A tryptophan on a helix, with a phenylalanine and an arginine on neighbouring turns, marks this site on a hydrolase from Leptospira. Leucines and other apolar side chains extend the surface, and charged residues border it. The binder is a 78-residue minibinder with two helices joined by an acidic loop. All structures and outcomes here are computed predictions, and none has been confirmed by experiment.

Target sequence: MSEIKTSFLKNGEREYKYLSLGNGKKLIFFFHGFPDDAGSMKELMEIFSKKDFTCIAPFMRGYSPGSNVPFSGTVSIAELAGDLKFIVESLKSVYNPETTIVLGHDWGAIASYAFSNLSPGIIDTLVALSVPPIPTYLKNLLVYPSQIVRSWYILFFQIRAGIPEAALLKNDLLRRLWEDWSPGWKIPEERFREVFENLKVHENLITALGYYRGLLTPGNFALWNSSRELVFHKISVPTLILAGEKDECISTSVYKGLELEFYSRVSFQVIDKAGHFLHLEAPERVAKEIFRFIKL

Starting binder: RRDDDDDDDDRRKLRKRAKKLQKRFIPVMKKLIKYLRDPDGDDEEELIEILKELIRIMVKLVKVIFKLIFKDDDDRRR

Modelled complex:
């Protein structure tokens, strides 16, 4: 049995930490979201490593030392797509795989949708967990206004002066997001503690919040506009989208019409009895749906 | 007691305010979506004005809805 390894990639001054497992001929990347980190992908990595996959779980920008250089208060989707492009291309050149899959959860999914348009043809399959394409989400806000309330945290994270940071670290908001977004789920306490300790690092937390701040406050308009172009371009890679039935962060109702954002084959499935954290709540069911989609 | 009647009036006023805010929200969100889908759209000033208006409406709407939820919790305790 191979063991999970920790490795690093450098792109100039920026350093990306990633977990790896397996030595299969197929390559799969697992990009995590917020509030989370790459350690939450270990169960999926173990499942896939037994199916002739080499598994890579990168820490997103702001979730590992040296990953936010130069340090900034905002992060654009274009910058995240560029991170994924660098990581995927670098490791494809190392492993020379027969097939490449990218899976993203939450912000990792948002980044992965945009990445697929930044680098068309570089991966064979996209898997998105717990978030529809942004254009689909925005359109459905017109019809399902209750989603505005579920997305209250997006507005809250725009507040500066350390208020969201204190709420997350000192006022238990981080735990409440895990509990509230997946109601009825007994959160894995050790996994949560590891995520908390990682986000407790000041630069990490500011950068993670910077993802949200970059959505509504263009720090660099050229990068914001590049992000818009990547986000609103229809997707050409075969895509599987999975949502939790009980997800209280992103309602399944706001996935309606998602097929309009694709030129390619797209499939949407709802995972019964699971919430926002599908990769932790139902890793075997997630893997099963992916194997079905890729005909493995 | 008259507390129930006052709460019903307050809740009704909050629901009316939420509906009014939702009516304002729809055209601003449509304007944003149109801007975002326009391949020639690159007017930063226009984008900022749309986002400011959208954020203003969303903040007010979230506040009204939280007040409605808070009043429902108070009623259940009685």
């Amino acid at each position: 049995m191979s063991e999970i390894k920790t490795s690093f990639l450098k792109n100039g001054e920026r350093e990306y930490k990633y977990l790896s497992l397996g030595n299969g001929k197929k390559l799969i990347f697992f990009f995590h979201g917020f509030p989370d980190d790459a350690g939450s992908m270990k169960e999926l990595m173990e499942i896939f490593s037994k199916k002739d996959f080499t598994c890579i779980a990168p820490f997103m920008r702001g979730y590992s030392p040296g990953s936010n250089v130069p340090f900034s208060g905002t992060v654009s989707i274009a910058e995240l797509a560029g991170d994924l492009k660098f990581i995927v291309e670098s490791l494809k050149s190392v492993y020379n795989p027969e097939t490449t899959i990218v899976l993203g959860h939450d912000w990792g999914a948002i980044a992965s949708y945009a990445f697929s348009n930044l680098s068309p043809g570089i991966i064979d399959t996209l898997v998105a967990l717990s978030v529809p394409p942004i254009p689909t989400y925005l359109k459905n806000l017109l019809v399902y206004p209750s989603q505005i309330v579920r997305s209250w945290y997006i507005l809250f994270f725009q507040i500066r002066a350390g208020i969201p940071e204190a709420a997350l670290l000192k006022n238990d908001l981080l735990r409440r997001l895990w509990e509230d977004w997946s109601p009825g789920w007994k959160i894995p306490e050790e996994r949560f503690r590891e995520v908390f300790e990682n986000l407790k690092v000041h630069e990490n937390l500011i950068t993670a919040l910077g993802y949200y701040r970059g959505l509504l406050t263009p720090g660099n308009f050229a990068l914001w506009n590049s992000s818009r172009e990547l986000v609103f371009h229809k997707i050409s890679v075969p895509t599987l989208i999975l949502a939790g039935e009980k997800d209280e962060c992103i309602s399944t109702s706001v996935y309606k019409g998602l097929e309009l954002e694709f030129y390619s084959r797209v499939s949407f499935q709802v995972i019964d009895k699971a919430g926002h954290f599908l990769h932790l709540e139902a890793p075997e069911r997630v893997a099963k749906e992916i194997f079905r989609f890729i005909k493995l | 007691r008259r507390d129930d009647d006052d709460d019903d009036d307050d809740r009704r006023k909050l629901r009316k305010r939420a509906k009014k805010l939702q009516k304002r929200f729809i055209p601003v969100m449509k304007k944003l979506i149109k801007y975002l889908r326009d391949p020639d759209g690159d007017d930063e000033e226009e984008l900022i004005e749309i986002l400011k208006e959208l954020i203003r409406i969303m903040v007010k709407l979230v506040k009204v809805i939280f007040k409605l939820i808070f009043k429902d919790d108070d009623d259940r305790r009685r």

Candidate 1 carries L36->G/L51->Q. In the starting binder, L36 on helix 1 rests against target W224, R228 and F232 and hydrogen-bonds to R228 through its backbone, while L51 on helix 2 meets target L216 and P218. Predicted binding is weaker, and no reliable placement emerges. Glycine may loosen the helix and glutamine makes an apolar contact polar, but their effects cannot be separated.

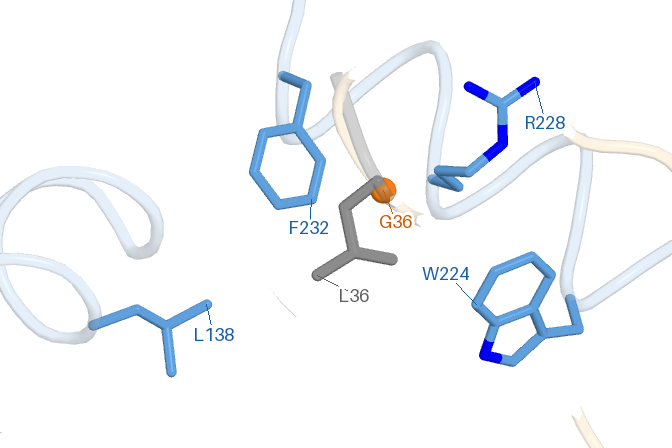
L36->G near target W224, R228 and F232, with the old side chain gray, the new one orange and target residues blue. These views use one predicted model apiece and draw its polar contacts as dashes; the discussion ignores those that don't recur across predictions.

Candidate 2 makes R37->K/D42->N on the unchanged start. Binder R37 lies against target F232 and forms a salt bridge with E261, and loop residue D42 grazes target F221 and N225. The modelled interaction gets weaker. K37 keeps F232 but loses the salt bridge and sits near the like-charged target K139, while N42 only brushes F221. The lost charge pair is a plausible cause, though neither edit is isolated.

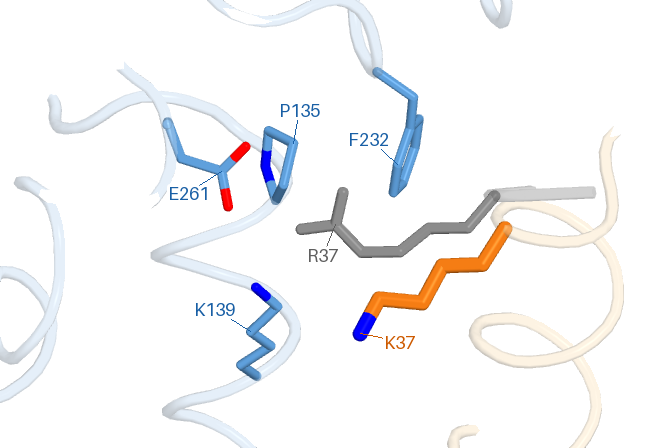
R37->K beside target K139, F232 and E261.

Candidate 3 combines M29->V/R37->K, again replacing the partner of target E261 and shortening a helix 1 methionine that touches target L138. It is predicted to bind worse than the start, with no dependable pose. Valine has less reach and suits helices less well, which may add to any cost of the lysine.

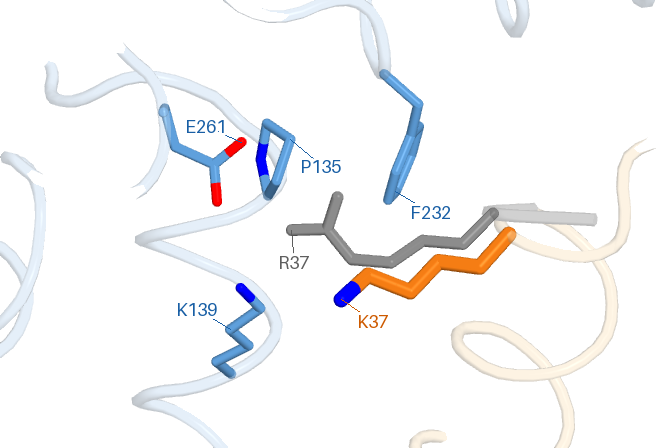
R37->K with target P135, K139, F232 and E261.

Candidate 4 has the single edit L51->E, at the binder leucine that covers target L216 and P218. Predicted binding is far weaker, and the model cannot place the binder with confidence. In this sequence context, a carboxylate probably fails to make up for the apolar contact it replaces.

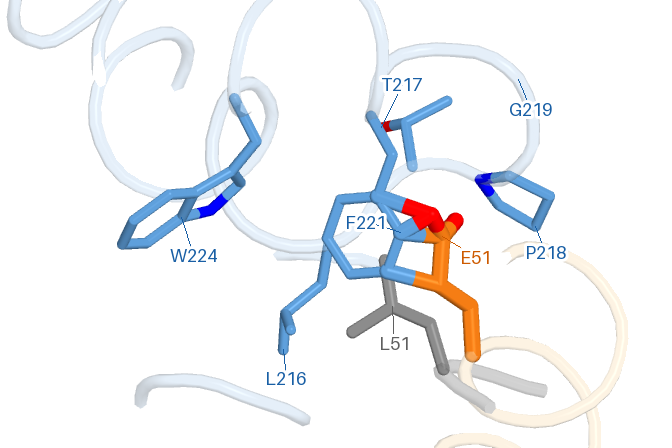
L51->E near target L216, T217 and P218.

In candidate 5, I33->V/L51->Q, the binder's I33 is the helix 1 contact with target L138 and L142, and L51 the contact with L216 and P218. The result is inferior to the start by the score, and its pose is uncertain. Reducing apolar surface on both helices at once could account for this.

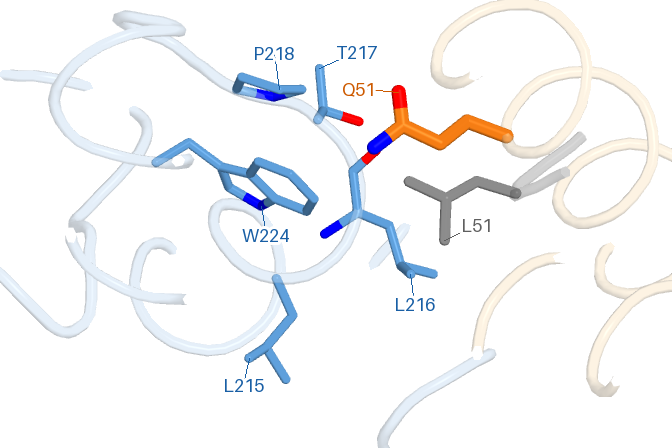
L51->Q beside target L216, P218 and W224.

Candidate 6 introduces L51->P/L61->Q on helix 2, replacing the leucine against target L216 and P218 and another that just reaches target I148. The modelled interaction gets much weaker, leaving no trustworthy pose. Proline lacks the amide hydrogen that a helix needs and is the likelier culprit, although glutamine may contribute.

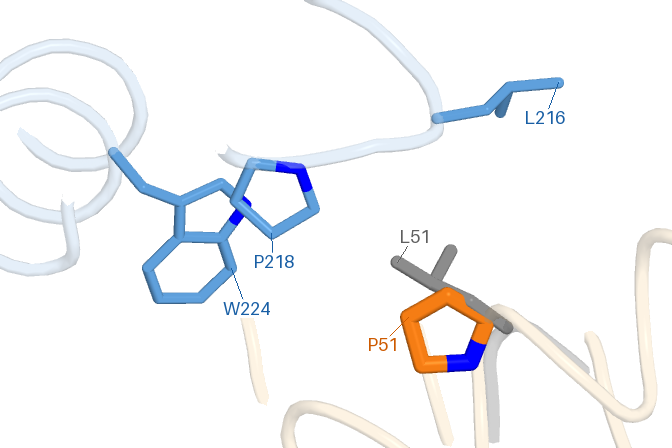
L51->P with target L216, P218 and W224.

Candidate 7 brings L32->Y/I69->R, on helix 1 and helix 2 respectively. Neither original binder residue touches the target consistently. This candidate is predicted to bind better than the start and becomes the best design so far, so both edits carry forward. Y32 lightly contacts target L138, L215 and W224, and binder L47 gains target P218. R69 lies near target R176, a like charge. The larger ring may begin to fill a gap, but these contacts do not clearly explain the gain or assign it to either edit.

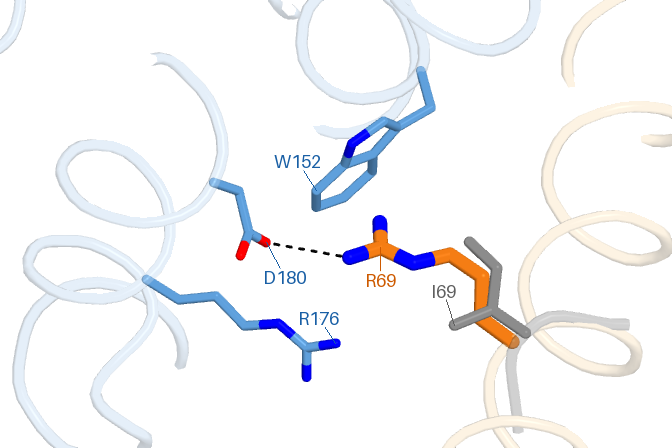
I69->R near target W152, R176 and D180, with the old binder laid onto the new pose.

Candidate 8 applies Y32->P/M58->F to that design. Binder Y32 skims target L138, L215 and W224, and M58 on helix 2 lies against target I148 and L155. Predicted binding is much weaker, with no convincing placement. Proline probably distorts helix 1, and a rigid ring may fit poorly where methionine could bend.

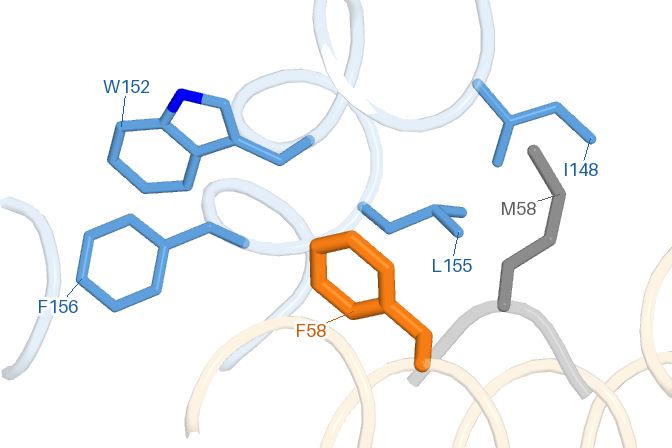
M58->F among target I148, W152, L155 and F156.

Candidate 9 makes only L51->F, where the binder's leucine still contacts target L216 and P218. By the score it is far inferior to the best design so far, and no pose is reliable. Apolar character is evidently not enough here, and the ring may be too bulky for the space beside this target loop.

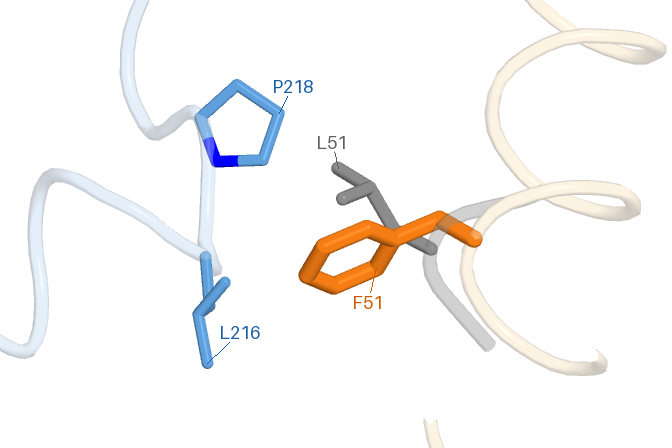
L51->F beside target L216 and P218.

Candidate 10 carries I26->T/L36->I on helix 1. Binder I26 grazes target L142, while L36 contacts target R228 and F232 and makes the backbone hydrogen bond to R228. It is predicted to bind far worse. Yet T26 still grazes L142, and I36 keeps leucine's contacts and adds target W224. Binder R37 also comes near target K139. The contacts offer little explanation, though both new residues branch at the beta carbon, which may strain the helix.

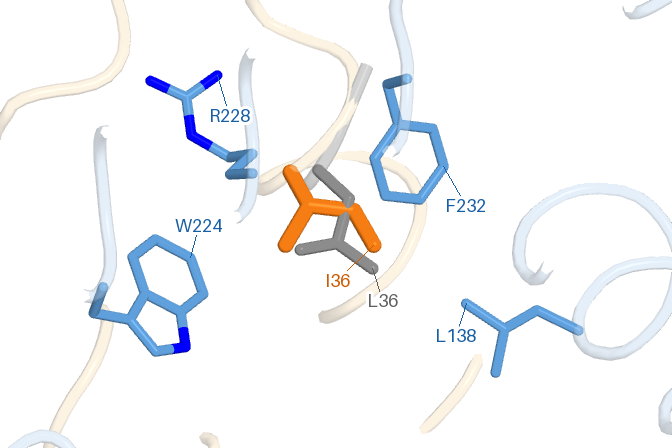
L36->I with target W224, R228 and F232.

Candidate 11 is L36->A alone, shortening the same binder leucine against target R228 and F232. The modelled interaction gets stronger, and the edit joins the best design so far. A36 retains F232 and the backbone bond to R228. Binder Y32 now sits firmly on target L138, and I33 reaches target K139. The gain comes despite R37 nearing K139, D38 and G41 losing their backbone bonds to R228, and L47 leaving P218. A small side chain that favors helices, as glycine and isoleucine do less well, may let helix 1 settle more closely.

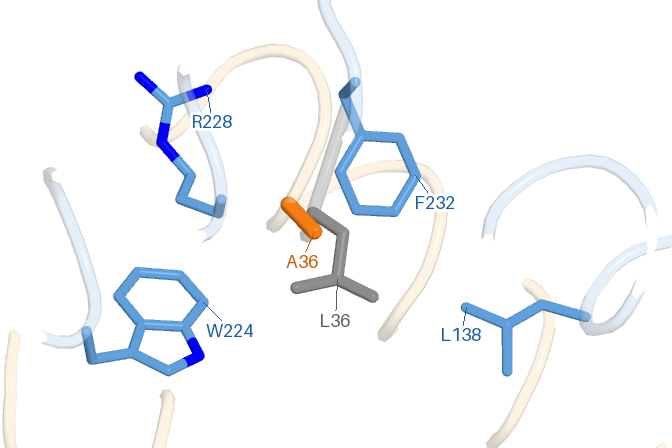
L36->A with target L138, W224, R228 and F232.

Candidate 12 makes Y32->K/I33->Y in this new background, where both binder residues contact target L138 and I33 also meets K139. Predicted binding is far weaker, and the placement is unresolved. Lysine puts a charge beside an apolar patch and tyrosine may crowd the space that isoleucine fills, so either could be responsible.

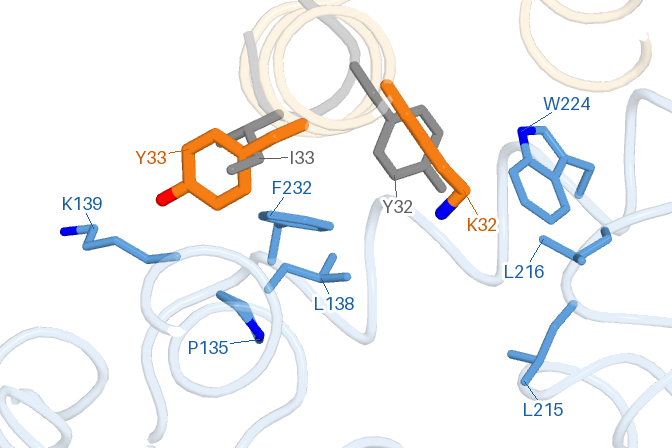
Y32->K/I33->Y near target L138, K139, L216 and W224.

Candidate 13 pairs Q22->R/D43->Y. Binder Q22 on helix 1 touches target P145, and D43 in the loop brushes target F221. The result is far inferior by the score. R22 stays on P145, but Y43 finds no consistent partner. Binder A36 regains its packing against target R228 and D38 its backbone bond, whereas Y35, P39 and D42 lose their packing on W224, R228 and F221, respectively. A rearranged loop may be the cost, though the responsible edit is unknown.

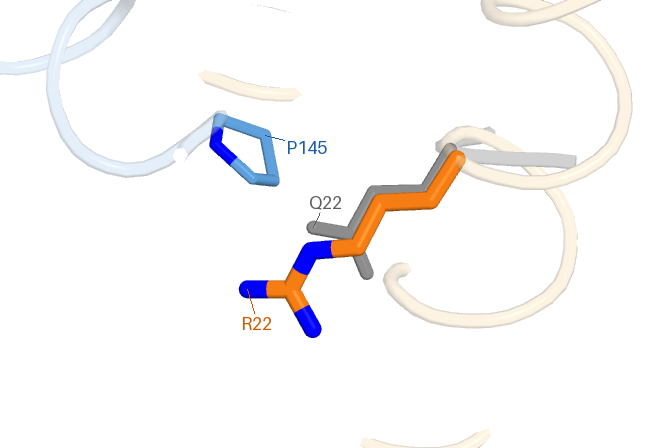
Q22->R beside target P145.

Candidate 14 makes R37->Y/L51->E. Binder R37 contacts target F232 and pairs with E261 but lies near the positive K139, and L51 rests on target P218. Predicted binding is stronger than for the best design so far, and both edits are kept. The pose shifts. Y37 hydrogen-bonds to K139 and E261 and packs against K139 and F232, while E51 lies along L216 and P218 and hydrogen-bonds to the backbone of target T217. Binder Y32 gains L216 and a hydrogen bond to W224, Q22 trades packing on P145 for a bond to its backbone, and D42 and M58 leave F221 and I148, respectively. Neutral tyrosine plausibly removes repulsion while engaging both charges. Glutamate fares badly alone in the starting binder, so its fit here probably depends on the other edits and the shifted pose.

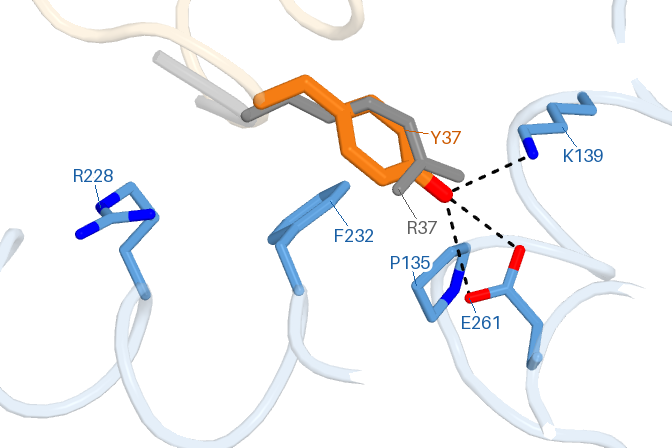
R37->Y with target K139, F232 and E261.

Candidate 14 is the best design overall. It carries L32->Y/L36->A/R37->Y/L51->E/I69->R, has a confidently modelled interface, and is predicted to bind far better than the start.

Final binder: RRDDDDDDDDRRKLRKRAKKLQKRFIPVMKKYIKYAYDPDGDDEEELIEIEKELIRIMVKLVKVIFKLRFKDDDDRRR

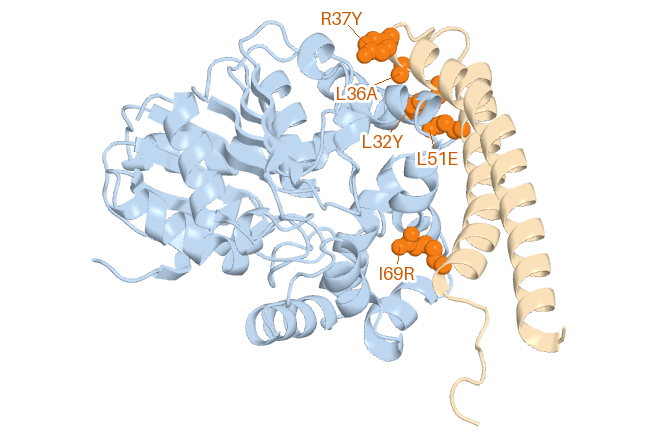
The whole final complex, with the target pale blue, the binder pale orange and side chains that differ from the start as orange spheres.

For this target, the predictions favor a broad apolar face with a few well-placed hydrogen bonds. On binder helix 1, F25, M29 and I33 cover target L138, L141, L142 and I148. The favored design has tyrosine at 32 against L138, L216 and W224, a small alanine at 36 whose backbone bonds to R228, and a neutral, hydrogen-bonding ring at 37 by K139, F232 and E261. Binder Y35, P39 and L47 surround target F221 and W224. On helix 2, M58, V62, I65 and R69 together cover target V149, W152, L155 and F156.

Binder position 51 depends on context: the predictions favor leucine in the earlier pose and accommodate glutamate where it reaches the T217 backbone. They disfavor phenylalanine there and, with less certainty because the edits come in pairs, proline within either helix, lysine at 32 or 37, glycine or isoleucine at 36, and shorter side chains at 29 and 33.